Biochemist: The target is the molybdopterin synthase sulfur carrier subunit from Acidobacteriota: MSVTVFLSGHLKTFSNGDLEVPVVGEFANVGEALDSLWKIHPALRDRVLNEQGEIRTHVNIFAGTDDVKRLKGLQTRIDPGIELHIFNAVSGG

The starting nanobody, numbered sequentially, is: QLQLVESGGGLVQAGGSMRLSCAASRNIAYYAMGWHRQAPGKQRELVAKILIRSTKYADSVKGRFTISRDNTKNTVYLQMNSLKVEDTAVYYCAAYDVGRGQDYWGQGTQVTVSS

Computed backbone of the complex, before any changes:
């Protein structure tokens, strides 16, 4: 299956300028799709996940229109063709 | 704080059309925006959501309703076509603040569809 990962512009330098990254494979959940993303652009991992493998506080990942932090996080199930959106929220509020 | 003000509701005949607007007090480009509705005696339900270019619709409104936004006006719209009596409800604009993990809600606008 194919999953498209969209990256906020703040992440552009960590993906060699690519803000739209298709990943191909069989993924049960968000975490598995991201594991494939790291193989394509390894520099993204530390900007998205902390040392414990958790989504960083200032990072949000949406499965379509739904924030995975309000679901099961990296264990959130995904369907073929879903769009993942990764933002780095910059506000200090 | 983010403030949301709905407008555009009112009375409309079945089969008609209506557009709701939700004016936001701040830039909404990176909020997940949505419309919910609550009919008398029912729980509030999702109608439509939009994030960047991803959209989601309740099955009961697919093909009839369209969510859109104009980031230059900080405004979200709900275009409602082929209205049915069962679309009668109070419609609420909602925003999800990614940075704070907090929902914001408007006060709602009444839509009444007469047969």
């Amino acid at each position: 299956m194919s999953v498209t990962v969209f990256l906020s512009g703040h992440l552009k330098t960590f993906s060699n300028g690519d803000l739209e990254v298709p990943v191909v494979g069989e993924f049960a959940n968000v975490g598995e799709a991201l594991d494939s993303l790291w193989k394509i652009h390894p520099a993204l991992r530390d900007r998205v996940l902390n040392e414990q493998g958790e989504i960083r506080t200032h990072v949000n990942i949406f499965a379509g229109t739904d924030d995975v932090k309000r679901l099961k996080g990296l264990q959130t199930r995904i369907d073929p063709g879903i769009e993942l959106h990764i933002f780095n929220a910059v506000s200090g509020g | 704080q983010l403030q949301l003000v709905e407008s555009g509701g009112g009375l409309v005949q079945a089969g008609g059309s209506m557009r709701l607007s939700c004016a936001a007090s701040r830039n909404i480009a990176y909020y997940a925006m949505g419309w919910h509705r609550q009919a008398p005696g029912k729980q509030r339900e999702l109608v439509a959501k939009i994030l960047i270019r991803s959209t989601k619709y309740a099955d009961s409104v697919k093909g009839r309703f369209t969510i859109s936004r104009d980031n230059t006006k900080n405004t979200v719209y709900l275009q409602m076509n082929s209205l049915k009596v069962e679309d009668t409800a109070v419609y609420y604009c909602a925003a999800y603040d990614v940075g704070r993990g907090q929902d914001y809600w408007g006060q709602g606008t009444q839509v009444t569809v007469s047969s």

Structural biologist: All structures and binding effects here are predictions, not measurements, and may be mistaken.

Biochemist: Is the effect of leucine in place of Gly99 on affinity positive, negative, or null?

Structural biologist: Positive, as predicted. In CDR3, glycine only grazes target Ala89, whereas leucine rests against both Ala89 and Phe87, probably burying more nonpolar surface. The binder backbone at 98 and 99 also gains hydrogen bonds to target Asn60. This becomes the parent sequence, the basis for further edits.

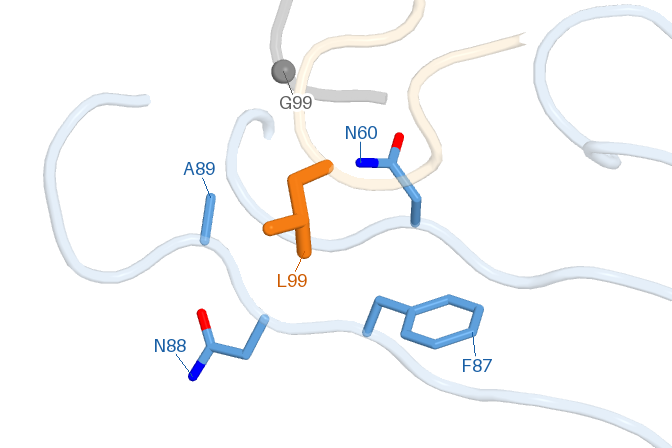
Leucine in place of Gly99 near Asn60, Phe87 and Ala89, with the old residue gray, the new orange and the target's residues blue. Here and below, any dashes link polar atoms that lie close in one sampled model; only those that persist from model to model count as bonds in the text.

Biochemist: Would you expect tryptophan in place of Asp103 to help engage the target?

Structural biologist: No, it should hinder engagement. This CDR3 aspartate forms a salt bridge with target Arg70, which uncharged tryptophan merely brushes. The backbone bonds to target Asn60 disappear too.

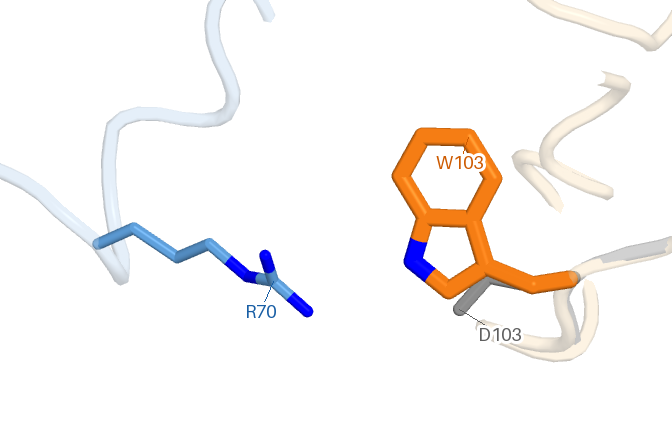
Tryptophan in place of Asp103 beside target Arg70, with the old binder overlaid on the new pose.

Biochemist: What is the net effect of proline in place of Val98?

Structural biologist: Essentially none is predicted. Proline keeps this CDR3 position's backbone bond to target Asn60 and contact with Phe62, while leaning on Asn60 instead of Phe87. Valine stays.

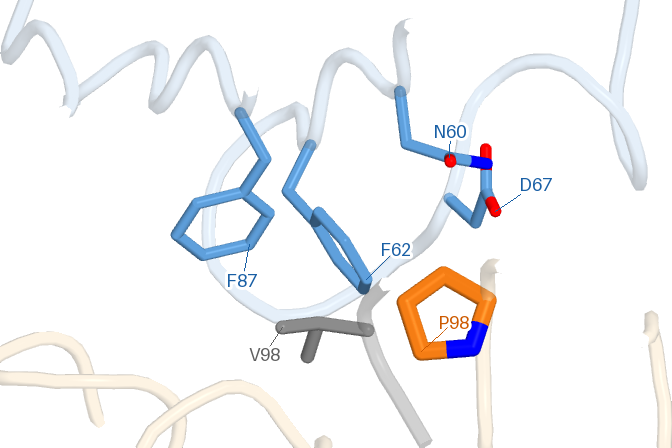
Proline in place of Val98, with target Asn60, Phe62 and Phe87.

Biochemist: Weaker or stronger: leucine in place of Val98?

Structural biologist: Far weaker, by prediction. Valine fits against target Phe62 and Phe87, but the leucine variant cannot be placed reliably. A longer side chain may crowd that spot.

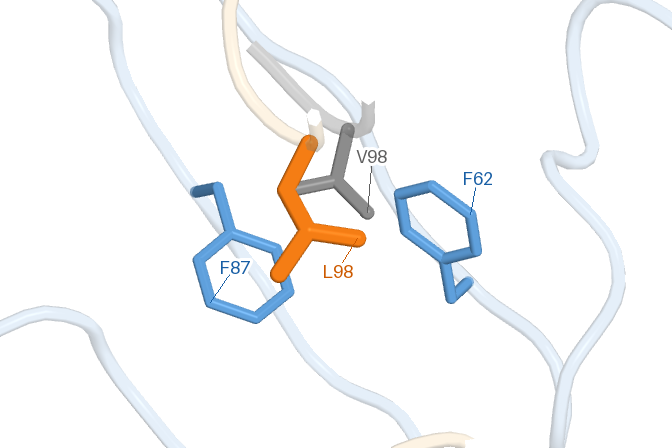
Leucine in place of Val98, with target Phe62 and Phe87.

Biochemist: Arginine in place of Ile52: keep or toss?

Structural biologist: Keep; predicted binding improves. In CDR2, isoleucine lies against target His85 and Phe87, while arginine meets His85 and Phe6. Its long reach and flat tip may suit those rings. It joins the parent sequence.

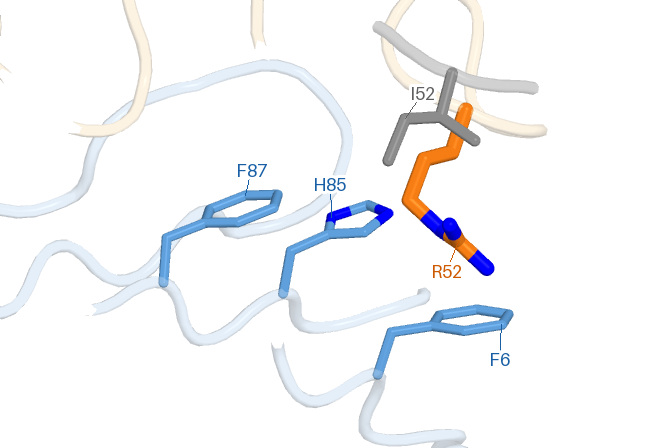
Arginine in place of Ile52, with target Phe6, His85 and Phe87.

Biochemist: Serine in place of Thr55 and proline in place of Arg100: positive, negative, or null?

Structural biologist: Strongly negative for predicted affinity. Before and after, both positions only skim the target, but binder Tyr96 loses its hydrogen bond to target Asp67 and its packing with Phe62 and Arg70. Proline might reshape CDR3, though this step cannot separate the edits.

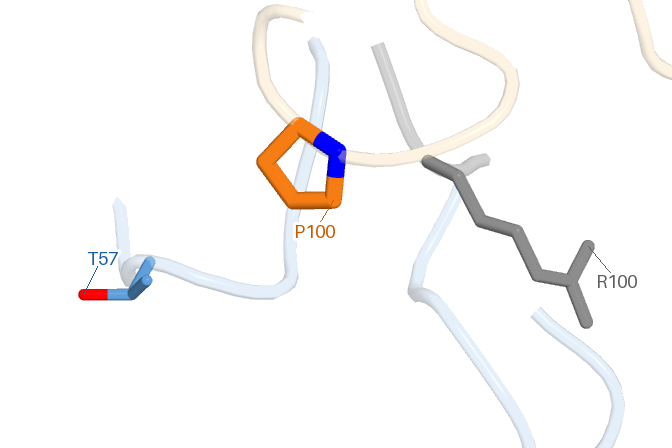
Proline in place of Arg100, with target Thr57.

Biochemist: Would valine in place of Leu51 and proline in place of Arg53 help?

Structural biologist: No, they should greatly hinder engagement. In CDR2, Leu51 covers target Phe62, Thr65, His85 and Phe87, and Arg53 pairs with target Glu20 and Glu83. The variant has no trustworthy pose, so lost packing and charge pairing are only plausible causes.

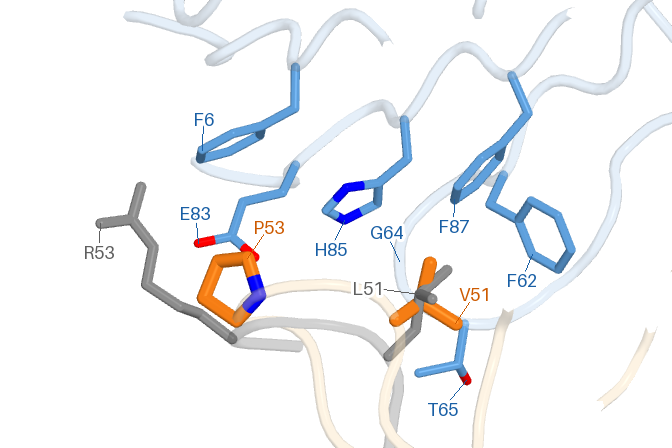
Valine in place of Leu51 and proline in place of Arg53, with target Phe62, Glu83, His85 and Phe87.

Biochemist: What is the net effect of leucine in place of Ala32 and lysine in place of Tyr96?

Structural biologist: A predicted gain, and both enter the parent sequence. In CDR1, Leu32 settles against target Thr65, which alanine hardly reaches. Yet Lys96 in CDR3 gives up tyrosine's contacts with target Phe62, Asp67 and Arg70, and binder Asp103 loses its salt bridge. The contacts don't readily explain the gain.

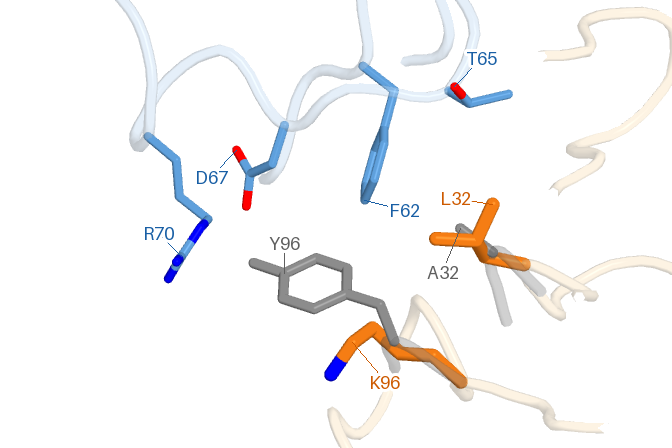
Leucine in place of Ala32 and lysine in place of Tyr96, with target Phe62, Thr65, Asp67 and Arg70.

Biochemist: Weaker or stronger: glutamate in place of Leu32 and aspartate in place of Thr55?

Structural biologist: Much weaker in the prediction. Position 32 loses its snug contact with target Thr65, position 55 stays peripheral, and binder Tyr30 leaves target Ser8, Gly9 and Phe87. Added negative charge near the target's Asp66 and Asp67 may be unfavorable.

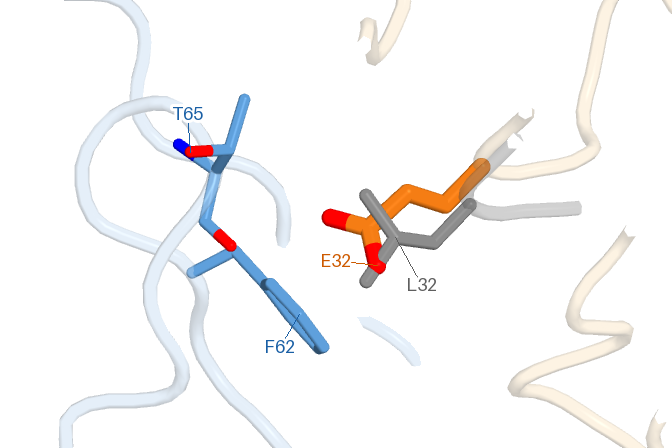
Glutamate in place of Leu32, with target Phe62 and Thr65.

Biochemist: Phenylalanine in place of Tyr31: keep or toss?

Structural biologist: Either; predicted binding hardly changes. Neither ring makes lasting target contact from this CDR1 position, so the hydroxyl seems dispensable. Tyrosine stays.

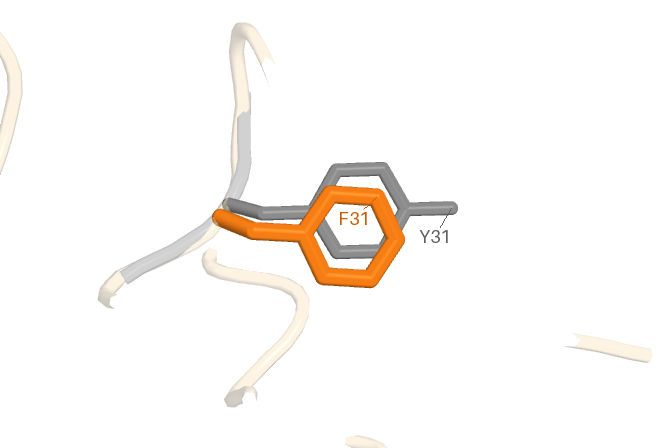
Phenylalanine in place of Tyr31, with no target residue near enough to show.

Biochemist: Arginine in place of Leu51 and tyrosine in place of Arg53: positive, negative, or null?

Structural biologist: Sharply negative, as modelled, with no dependable pose. The edits put charge where leucine meets target Phe62, His85 and Phe87, and remove the partner of target Glu20 and Glu83. Either could matter.

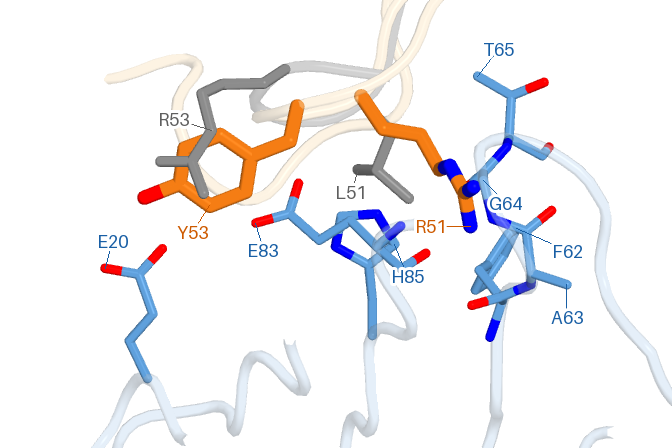
Arginine in place of Leu51 and tyrosine in place of Arg53, overlaid on the earlier pose, with target Glu20, Phe62, Glu83 and His85.

Biochemist: Would valine in place of Tyr30 and tyrosine in place of Leu51 help?

Structural biologist: No, expect much poorer engagement. Valine forfeits Tyr30's contacts from CDR1 to target Phe6, Ser8, Gly9 and Phe87. Tyr51 meets target Thr65 and His85 but misses Phe62 and Phe87. Both edits withdraw contact from the target's aromatic patch, a possible cause.

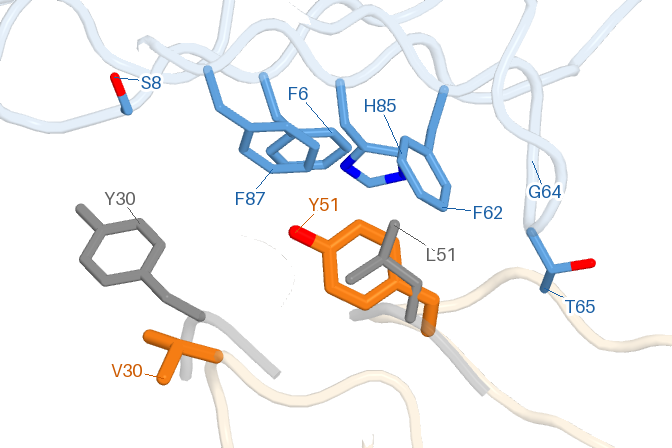
Valine in place of Tyr30 and tyrosine in place of Leu51, with target Phe6, Phe62, His85 and Phe87.

Biochemist: What is the net effect of proline in place of Val98 in the current parent sequence?

Structural biologist: Again, about none is predicted. Proline preserves valine's contacts with target Asn60, Phe62 and Phe87, suggesting that a compact nonpolar residue suffices. Valine remains.

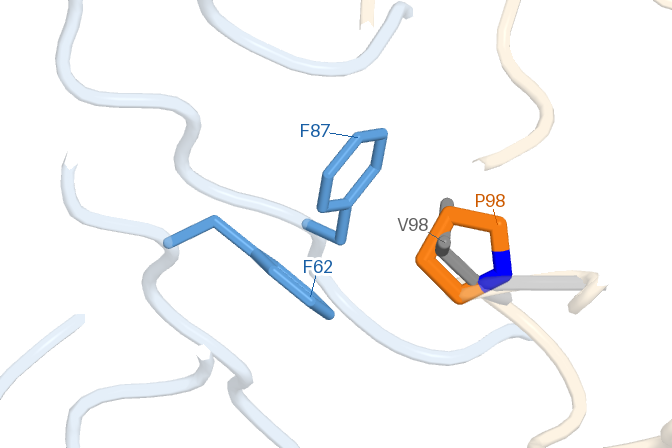
Proline in place of Val98, with target Phe62 and Phe87.

Biochemist: Weaker or stronger: threonine in place of Tyr30 and isoleucine in place of Arg100?

Structural biologist: Weaker, as computed. Threonine only grazes target Phe87, lacking tyrosine's reach to Phe6, Ser8 and Gly9. Isoleucine loses arginine's faint contact with target Val90. More contact disappears at 30, but either edit could contribute.

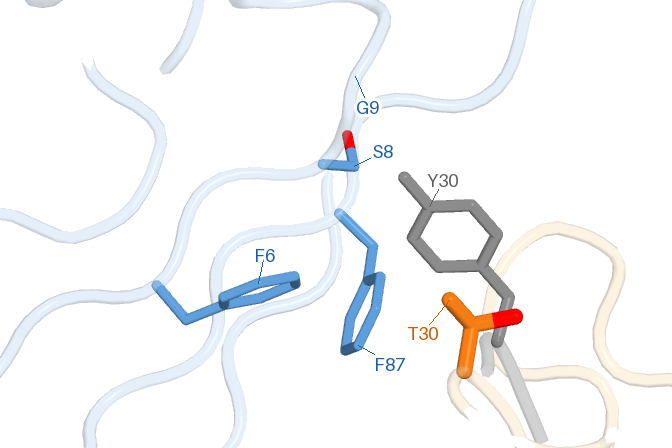
Threonine in place of Tyr30, with target Phe6, Ser8, Gly9 and Phe87.

Biochemist: Valine in place of Ser54: keep or toss?

Structural biologist: Toss; predicted binding worsens. This CDR2 serine sits against target Gly64 and hydrogen-bonds to His85. Valine adds packing with target Thr65 and Glu83, which apparently cannot make up for the missing hydroxyl.

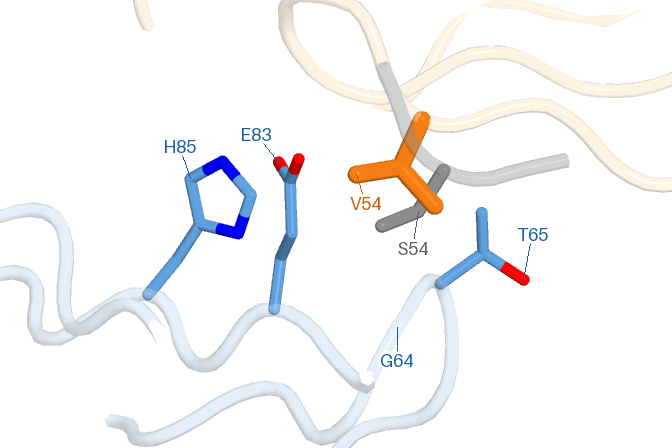
Valine in place of Ser54, with target Gly64, Thr65, Glu83 and His85.

Biochemist: Tyrosine in place of Lys56 and glutamate in place of Leu99: positive, negative, or null?

Structural biologist: Positive for predicted affinity, so both join the parent sequence. Glu99 retains leucine's contact with target Phe87 and adds hydrogen bonds to Ser8 and the Asn88 backbone, plus a backbone-to-backbone bond with Val90. Tyr56 in CDR2 surrenders lysine's salt bridge to target Asp66, and binder Tyr30 loses contacts. The new bonds plausibly outweigh those losses, though neither edit appears alone.

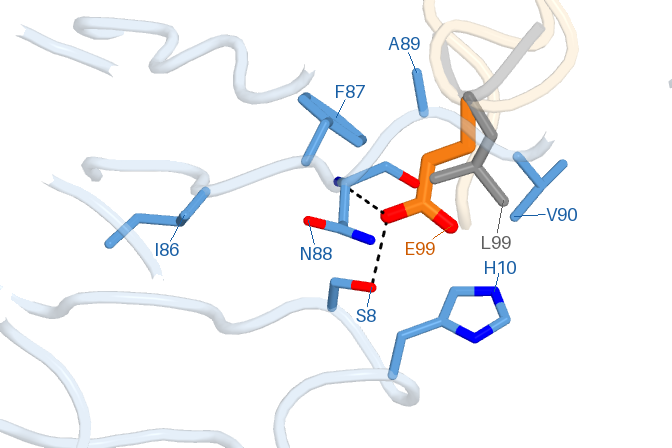
Glutamate in place of Leu99, with target Ser8, Phe87, Asn88 and Val90.

Biochemist: Would leucine in place of Val98 and asparagine in place of Arg100 help?

Structural biologist: No, they should hinder engagement severely. Leu98 still meets target Phe62 and Phe87, while Asn100 loses arginine's glancing contacts. Binder Leu51 and Glu99 come off Phe87, and Glu99 loses its bond to target Asn88. Crowding would fit the earlier step with Leu98 alone, though asparagine may contribute.

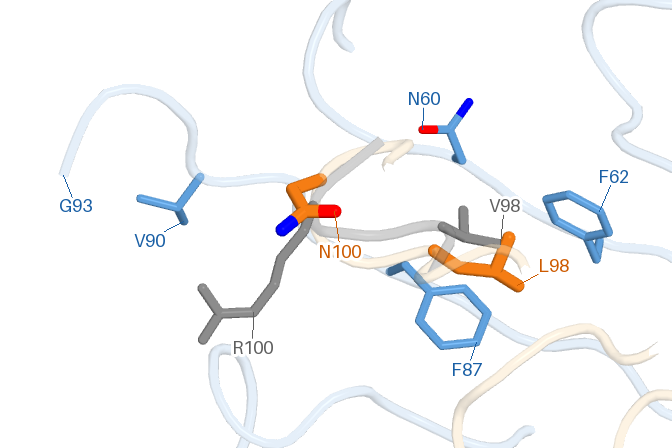
Leucine in place of Val98 and asparagine in place of Arg100, with target Phe62, Phe87, Val90 and Gly93.

Biochemist: What is the net effect of valine in place of Thr55 and phenylalanine in place of Tyr56?

Structural biologist: No appreciable change is predicted. With or without their hydroxyls, these CDR2 residues only brush target Thr65. The parent sequence stands.

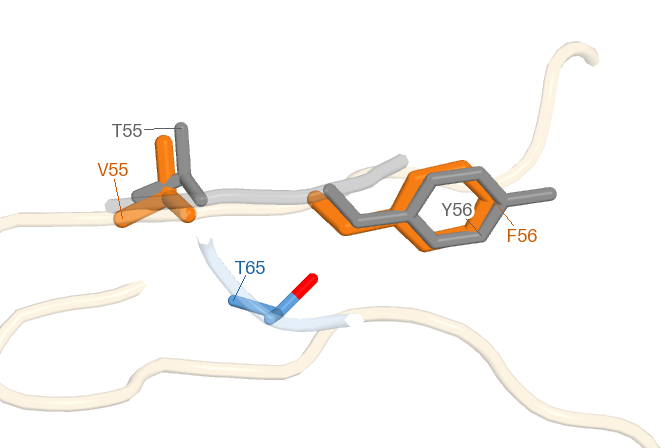
Valine in place of Thr55 and phenylalanine in place of Tyr56, with target Thr65.

Biochemist: Weaker or stronger: arginine in place of Leu51 and lysine in place of Arg100?

Structural biologist: Far weaker, as modelled. Arg51 hydrogen-bonds to target His85 but abandons Phe62, and Lys100 makes no lasting contact. Binder Arg52 loses its packing with His85, while binder Ser54 and Glu99 lose bonds to target Glu83 and Asn88, respectively. A long, charged residue at 51 may unsettle its neighbors, although the edits aren't separated.

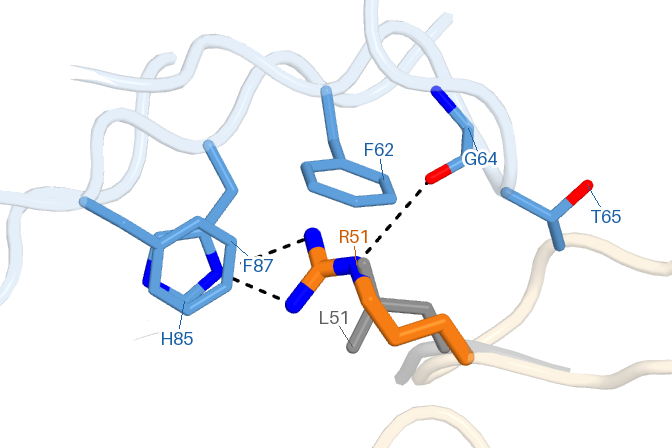
Arginine in place of Leu51, with target Phe62, His85 and Phe87.

Biochemist: Which design comes out best overall?

Structural biologist: The one carrying Leu32, Arg52, Tyr56, Lys96 and Glu99. Its interface is confidently modelled, and it is predicted to bind far better than the start: QLQLVESGGGLVQAGGSMRLSCAASRNIAYYLMGWHRQAPGKQRELVAKILRRSTYYADSVKGRFTISRDNTKNTVYLQMNSLKVEDTAVYYCAAKDVERGQDYWGQGTQVTVSS

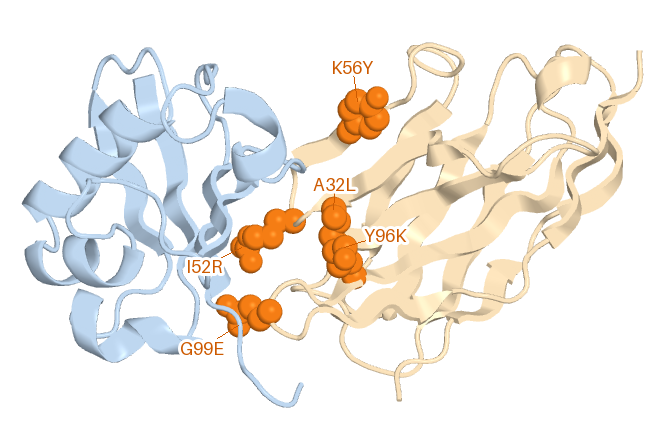
The final complex, target pale blue and binder pale orange, with side chains that differ from the start as orange spheres.

Biochemist: What does this target want from a binder?

Structural biologist: The predictions favor closely fitted nonpolar side chains against target Phe62 and Phe87: leucine at binder position 51, and valine or proline at 98. Around them, they favor Arg52 against target Phe6 and His85, and a small hydrogen-bonding Ser54. Glu99, bonding to target Ser8, Asn88 and Val90, and Leu32, against target Thr65, are each favored as part of a paired edit. Binder Lys49 and Arg53 supply salt bridges to target Asp66 and Glu83, respectively, while positions 31, 55 and 56 tolerate losing a hydroxyl.

They disfavor leucine at 98, valine at 54 and tryptophan at 103. Paired edits also argue, less directly, against replacing Leu51 or Arg100, shrinking Tyr30, or putting acidic residues at both 32 and 55.